# A helical minibinder against a T9SS type A sorting domain

The target is a T9SS type A sorting domain-containing protein from the Bacteroidota/Chlorobiota group, and the sequence used may be just one domain of it.

Target sequence: MKTAPDITYVKRKSEPIIPQTTILWQNYPNPFNPKTSIRYSIRSNLDVSIKVYDLLGKEIATLVNEKKPAGAYTVEFDASKLSSGIYFYQLQAGDFIETKKMILMR

The binder is a helical miniprotein of 80 residues.

Starting design: SSRYEIFLLALRELRSEGYSREEIIEEVREALHEQKKDGSVSREEMEEFFELVRKTVPLTEEERELLEAIEKLFEKIFSQ

Modelled complex:
Amino acid sequence: MKTAPDITYVKRKSEPIIPQTTILWQNYPNPFNPKTSIRYSIRSNLDVSIKVYDLLGKEIATLVNEKKPAGAYTVEFDASKLSSGIYFYQLQAGDFIETKKMILMR
Amino acid sequence: SSRYEIFLLALRELRSEGYSREEIIEEVREALHEQKKDGSVSREEMEEFFELVRKTVPLTEEERELLEAIEKLFEKIFSQ
């Protein structure tokens, strides 16, 4: 049974929060004009890509394509050269794949 | 992922967010007009899409009907 004193001094200092799962968040702002931020986290050291596609599946941009350590990240997408409409961004991190929608309102 | 996989995923995402069939068709219509105008999509690419999806992807009946409607829409737009 845990009976050790739990004073202000804990047995370990705070550690960085290592995400328990790989997550892709909804972009913010959404709708956006013409810039938005995409947050994601990865739970281990992985090859990571984030690609943007239009509604018809054409690849518009690659925002991330590199090996990254476990952690939480943000990348900016600048759609200044795109028409208003529905776009999709896909995180691939190892075997994890998730796709979310974003709305450009120029 | 291939263009065809992404397009199908896009359609599925819209359905999961509550878009009706008619709303999805309207979004696709707008995208097709824009991309035909600027050359971002071709007749050949769309024909390849429909052939590959029918051959390689298990579809629900609802999904099959949606894709059939989109194919008819594509044929109408690219015949004008």

The site on the target combines strand residues, including Tyr53, Ile86, Phe88, Thr99 and Lys101, with a loop made of Asp54, Leu55, Leu56, Gly57 and Lys58. The binder meets it mainly with its first two helices.

Every effect described here rests on a computed assessment of a predicted structure, and nothing is measured. Each step makes one swap in the binder and is compared with the parent sequence, the best design up to that point.

## Isoleucine in place of Glu27

With isoleucine in place of Glu27, in the second helix, the binder is predicted to bind far more weakly. The glutamate lies against the target's Ile86. Isoleucine keeps that contact and adds Leu55, while the binder's Tyr19 loses touch with Ile86. A branched side chain may disturb its neighbours here, although the contacts hardly explain so large a loss. Glu27 stays.

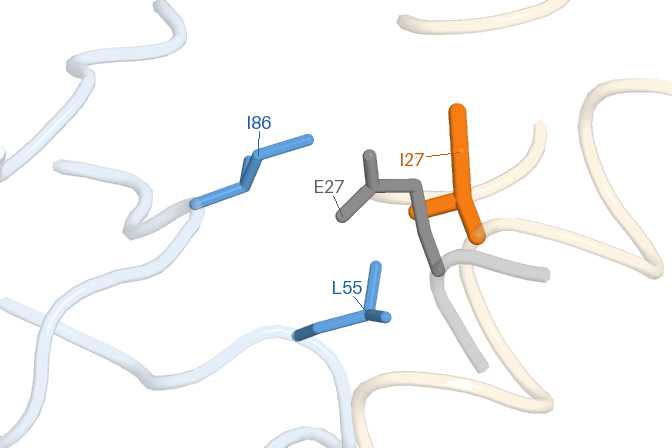
Isoleucine (orange) in place of the binder's Glu27 (gray), with the target's Leu55 and Ile86 in blue. Only one of the repeated predictions is pictured each time, with dashes for its possible hydrogen bonds; the text counts only contacts that most of the models share.

## Leucine in place of Ile6

The modelled interface deteriorates when leucine takes the place of Ile6 in the first helix. Isoleucine rests on the target's Tyr53 and Gly57, whereas leucine reaches only Tyr53. The two are isomers, but isoleucine branches closer to the backbone, which may help it fill the space beside a glycine. The swap is dropped.

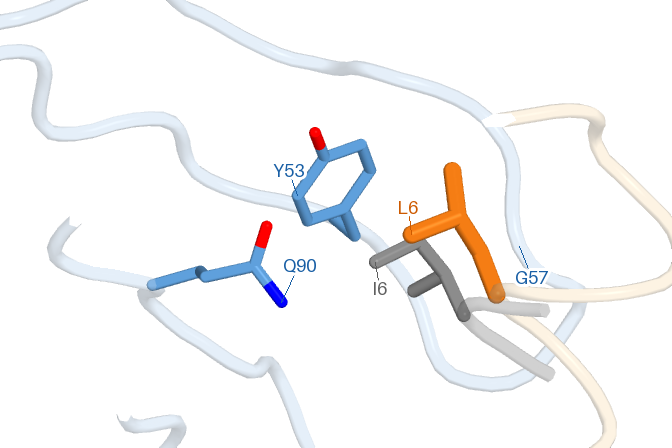
Leucine in place of Ile6, near the target's Tyr53, Gly57 and Gln90.

## Isoleucine in place of Phe7

Isoleucine in place of Phe7, also in the first helix, is predicted to bind much more weakly. The phenyl ring covers the target's Leu55 and Leu56, but isoleucine retains only Leu56. A new hydrogen bond from the binder's Ser1 to the target's Gln90 does not compensate. The ring's shape probably suits this nonpolar loop, and the parent sequence keeps it.

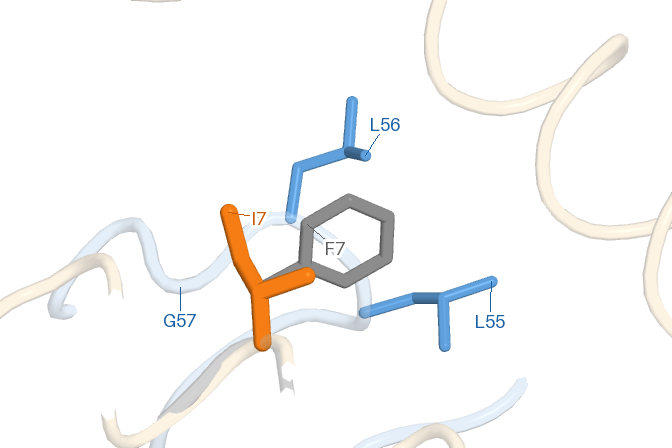
Isoleucine in place of Phe7, beside the target's Leu55, Leu56 and Gly57.

## Methionine in place of Leu32

Methionine in place of Leu32 leaves predicted binding about the same. From the second helix, either side chain touches the target's Leu56, suggesting that a flexible nonpolar chain can stand in for a branched one. Elsewhere, the binder's Glu34 meets the target's Ser83, and its Leu14 parts from the target's Phe88. With no clear gain, Leu32 remains.

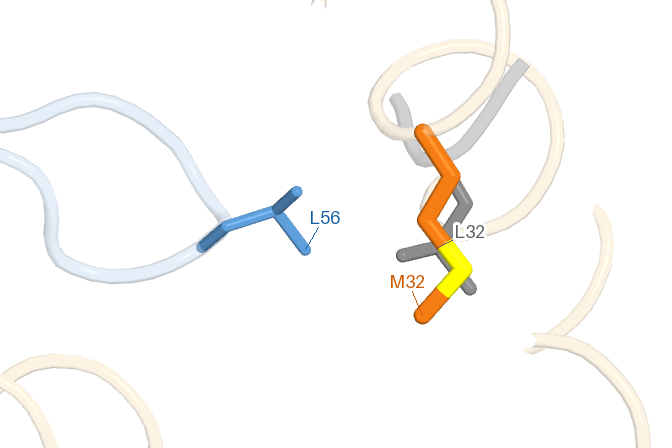
Methionine in place of Leu32, with the target's Leu56.

## Isoleucine in place of Leu14

Putting isoleucine in place of Leu14 makes the modelled interface deteriorate sharply. From the first helix, leucine spans the target's Ile86, Phe88 and Lys101. Isoleucine holds the first two but misses the lysine. Since size and nonpolar character are preserved, the likely cause is shape, with leucine carrying its bulk farther from the helix. Leucine is retained.

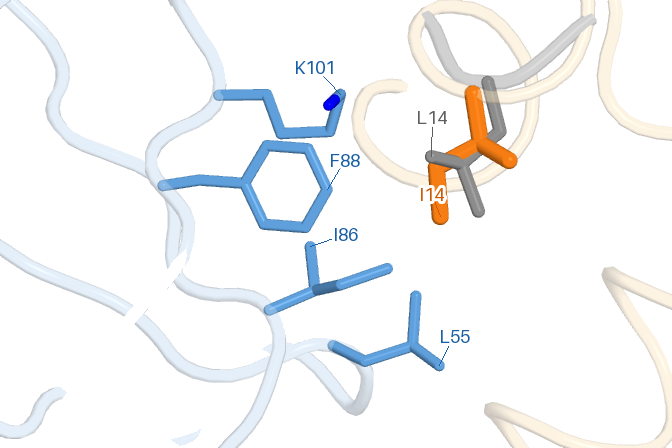
Isoleucine in place of Leu14, with the target's Leu55, Ile86, Phe88 and Lys101.

## Asparagine in place of Arg3

Asparagine in place of Arg3, early in the first helix, makes little difference to predicted binding. Arginine donates a hydrogen bond to the backbone of the target's Leu56 and lies along Gly57 and Lys58. The shorter asparagine touches only Gly57. The binder's Glu34 again gains the target's Ser83, and its Leu14 loses Phe88. Arginine's extra contacts seem dispensable, but the parent sequence is unchanged.

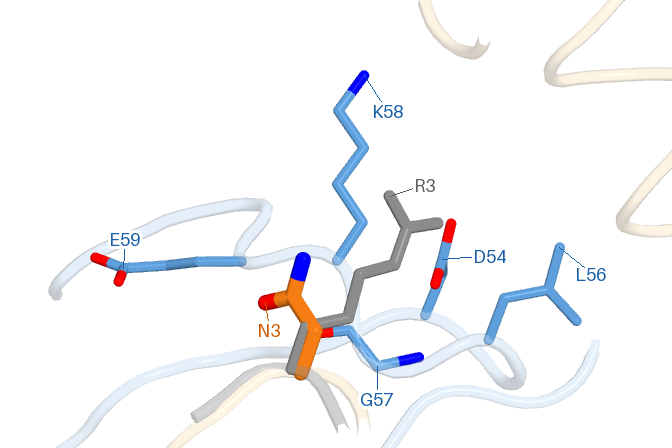
Asparagine in place of Arg3, with the target's Asp54, Leu56, Gly57, Lys58 and Glu59.

## Isoleucine in place of Glu13

With isoleucine in place of Glu13, the design is predicted to bind more tightly. In the first helix, glutamate contacts the target's Phe88, and isoleucine contacts both Phe88 and Thr99. A hydrocarbon side chain plausibly suits the aromatic ring and the threonine's methyl group better than a carboxylate, which is costly to shield from water. This design becomes the parent sequence.

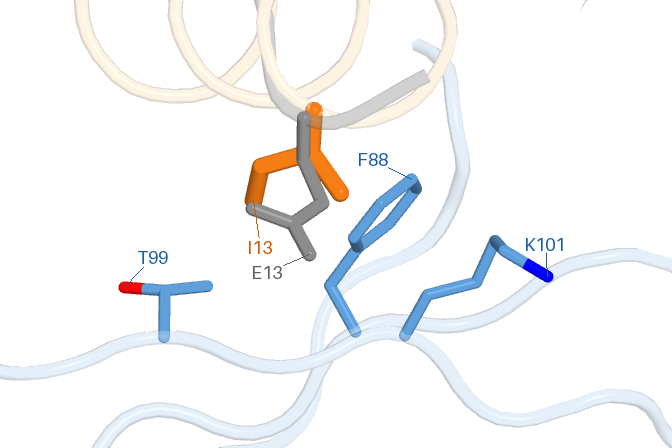
Isoleucine in place of Glu13, with the target's Phe88, Thr99 and Lys101.

## Threonine in place of Arg3

The modelled interface holds steady with threonine in place of Arg3. Like asparagine, threonine keeps the target's Gly57 while giving up Lys58 and the hydrogen bond to the Leu56 backbone. Both results suggest that neither length nor positive charge is needed here. The parent sequence, now carrying Ile13, keeps Arg3.

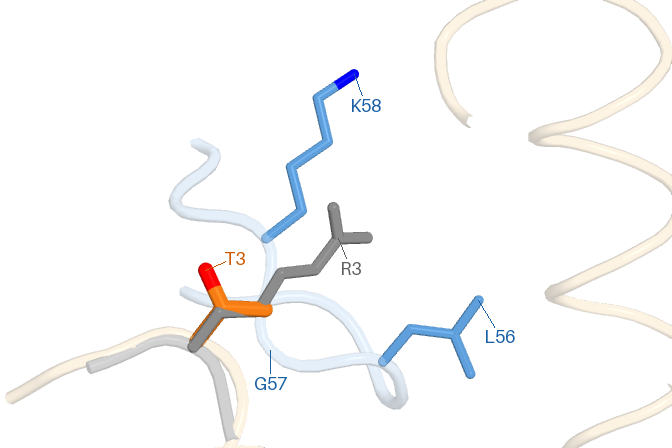
Threonine in place of Arg3, near the target's Leu56, Gly57 and Lys58.

## Isoleucine in place of Leu9

Isoleucine in place of Leu9 is predicted to bind about as well as the parent sequence. Leucine at this first-helix position touches the target's Thr99, and so does isoleucine. This contact appears less demanding of shape than those at positions 6 and 14, where exchanging the same isomers is costly. The swap is not adopted.

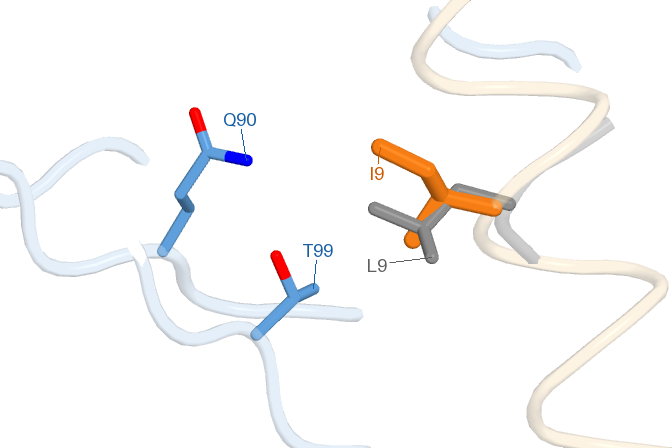
Isoleucine in place of Leu9, with the target's Gln90 and Thr99.

## Glutamine in place of Glu17

Predicted binding scarcely moves with glutamine in place of Glu17, in the first helix. Glutamate lies against the target's Lys101 and forms a salt bridge with it. Glutamine stays against the lysine and accepts a hydrogen bond instead. A neutral polar partner seems sufficient, perhaps because water weakens the advantage of pairing charges at a protein surface. Glu17 stays.

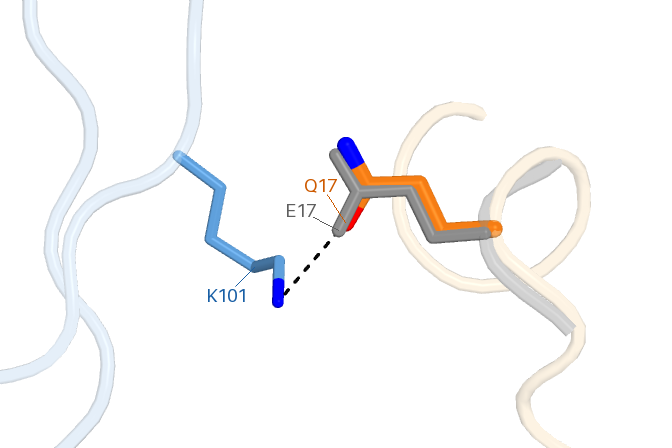
Glutamine in place of Glu17, beside the target's Lys101.

## Tyrosine in place of Gln35

The modelled interface improves with tyrosine in place of Gln35, in the second helix. Glutamine hydrogen-bonds to the target's Asp54 and touches Leu56. Tyrosine preserves both interactions and also rests against Asp54, so the gain may come from adding a broad ring while keeping a hydrogen-bond donor.

Other contacts may contribute too: the binder's Tyr19 gains a hydrogen bond to the target's Lys101, and its Glu34 meets Ser83. Tyr35 joins Ile13 in the parent sequence.

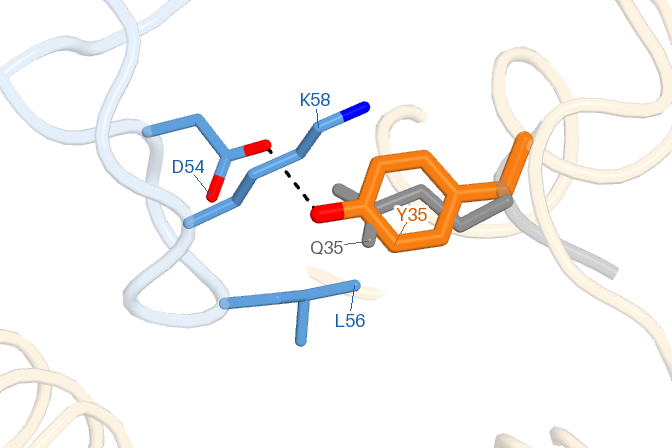
Tyrosine in place of Gln35, with the target's Asp54, Leu56 and Lys58.

## Valine in place of Ile6

Valine in place of Ile6 leaves the modelled interface essentially level. Though smaller, it maintains isoleucine's contacts with the target's Tyr53 and Gly57. Both residues branch at the beta carbon, unlike leucine, which lost Gly57 in an earlier parent sequence. This supports the inference that branch position matters more here than size. Ile6 is kept.

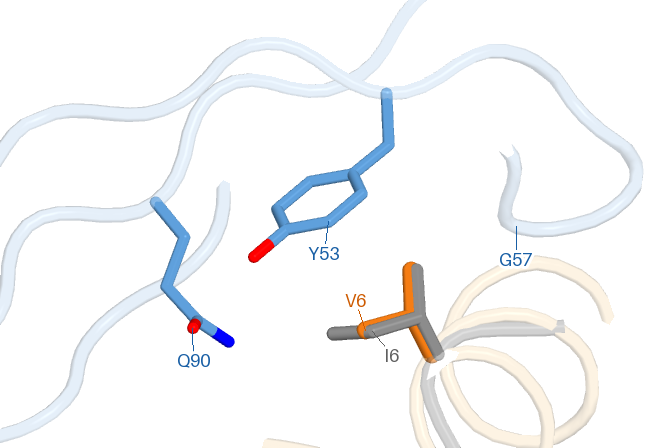
Valine in place of Ile6, near the target's Tyr53, Gly57 and Gln90.

## Isoleucine in place of Phe7, alongside Ile13 and Tyr35

In the current parent sequence, isoleucine in place of Phe7 is predicted to bind more weakly, though the loss is smaller than before. Phenylalanine now contacts only the target's Leu56, as does isoleucine. The binder's Val28 gains Leu56, its Tyr35 meets the target's Lys58, and its Ser40 hydrogen-bonds to that lysine. These added contacts do not explain the decline, and the swap is set aside.

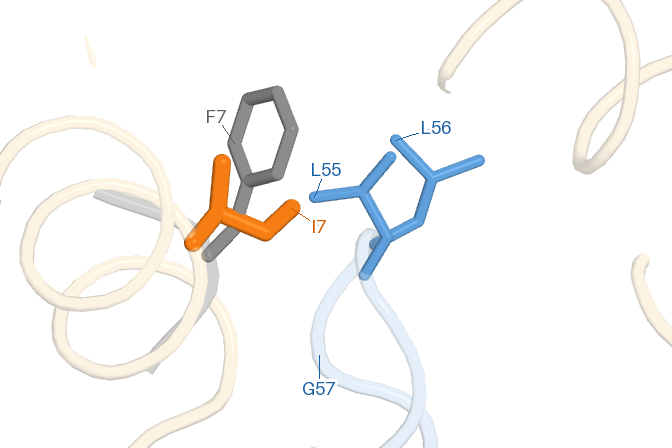
Isoleucine in place of Phe7, with the target's Leu55, Leu56 and Gly57.

## Tryptophan in place of Phe7

With tryptophan in place of Phe7, the modelled interface deteriorates. The larger ring keeps the target's Leu56 and adds a hydrogen bond to the backbone of Leu55, while the binder's Tyr35 gains the target's Lys58. Again, the contacts give no clear cause. As both a smaller aliphatic residue and a larger aromatic one fall short, the position probably favors phenylalanine's particular size and shape. Phe7 remains.

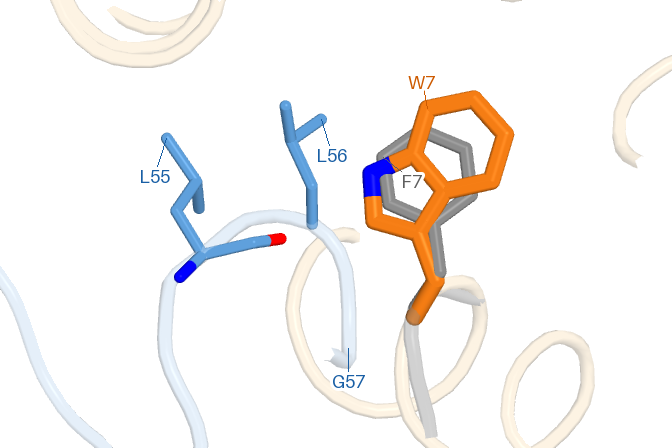
Tryptophan in place of Phe7, beside the target's Leu55, Leu56 and Gly57.

## Lysine in place of Glu75

Lysine in place of Glu75 has no appreciable effect on predicted binding. The position is in the fourth helix, and neither residue makes a lasting contact with the target, which probably explains why reversing the charge matters so little. The parent sequence retains glutamate.

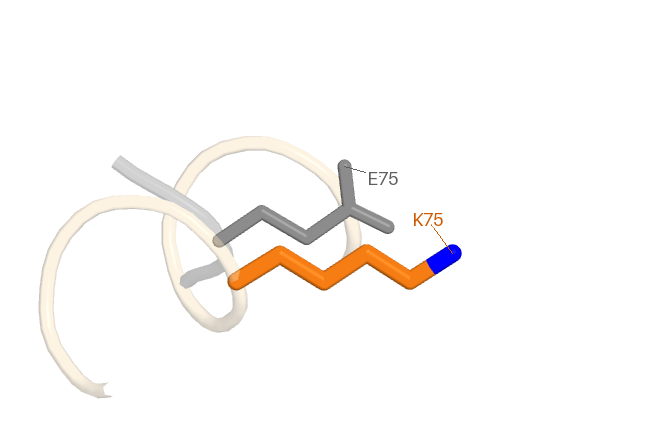
Lysine in place of Glu75, with no target residue near enough to be drawn.

## Glutamate in place of Ser40

The modelled interface is much the same with glutamate in place of Ser40. This binder loop residue only grazes the target's Lys58, before and after the swap. No salt bridge appears, so placing an opposite charge nearby seems insufficient to secure a pairing. Ser40 stays.

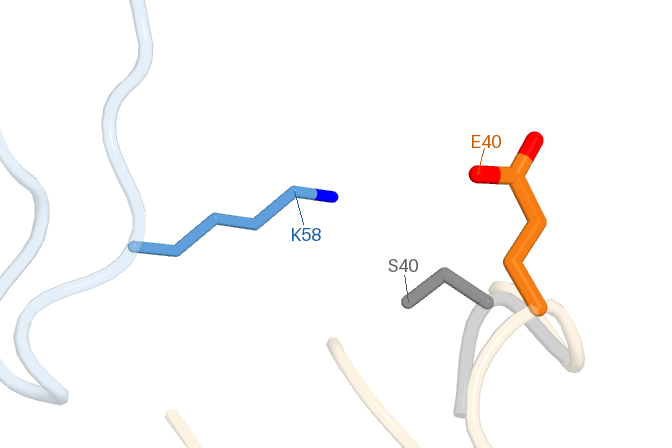
Glutamate in place of Ser40, near the target's Lys58.

## Glutamine in place of Ser1

Glutamine in place of Ser1 is predicted to bind about as tightly as the parent sequence. Serine, at the binder's amino terminus, just brushes the target's Gln90, and the longer glutamine forms a hydrogen bond with it. At a chain end, the cost of fixing a mobile residue may cancel the benefit. The swap is not carried forward.

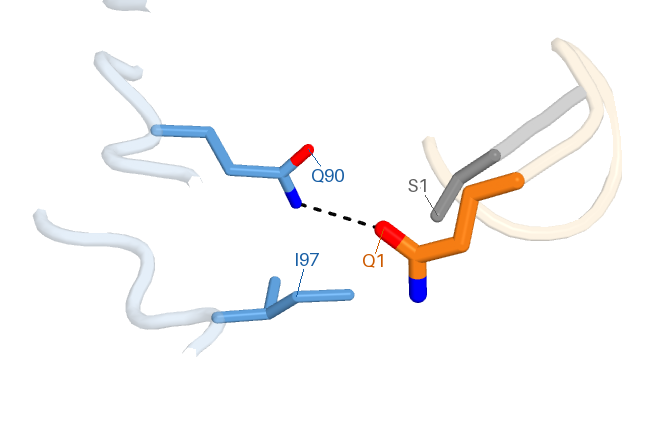
Glutamine in place of Ser1, with the target's Gln90 and Ile97.

## The resulting design

The best design has isoleucine in place of Glu13 and tyrosine in place of Gln35. It is predicted to bind far more tightly than the starting design, and its interface is modelled with confidence.

Final design: SSRYEIFLLALRILRSEGYSREEIIEEVREALHEYKKDGSVSREEMEEFFELVRKTVPLTEEERELLEAIEKLFEKIFSQ

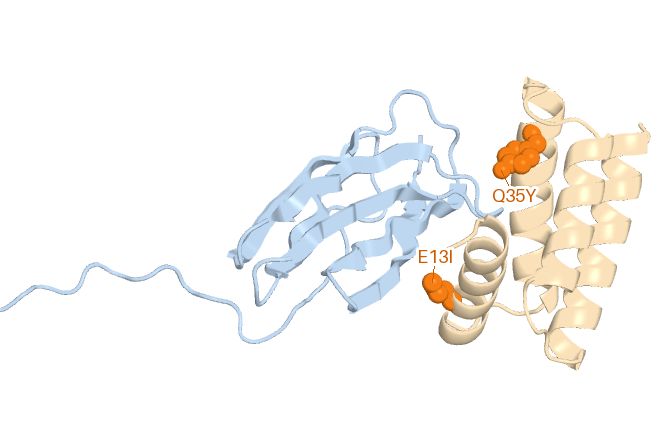
The whole final complex, with the target in pale blue, the binder in pale orange and the side chains that differ from the start as orange spheres.

## What this target wants from a binder

The predictions favor closely fitted nonpolar side chains along the binder's first helix. Position 6 suits a beta-branched residue against the target's Tyr53 and Gly57, and position 7 suits phenylalanine against Leu56. Over the target's strands, they favor isoleucine at 13 for Phe88 and Thr99, and leucine at 14 for Ile86, Phe88 and Lys101.

In the second helix, they favor tyrosine at 35, which offers a hydrogen bond to the target's Asp54 and a ring to Leu56. Position 32 accepts leucine or methionine. The binder's positions 1, 3, 9, 17, 40 and 75 tolerate the alternatives tried, with glutamate or glutamine at 17 partnering the target's Lys101.

The predictions argue against leucine at 6, isoleucine or tryptophan at 7, and isoleucine at 14 or 27. Against this target, neither added hydrophobicity nor an extra hydrogen bond reliably improves the modelled interface, and the fit of each side chain appears to count for more.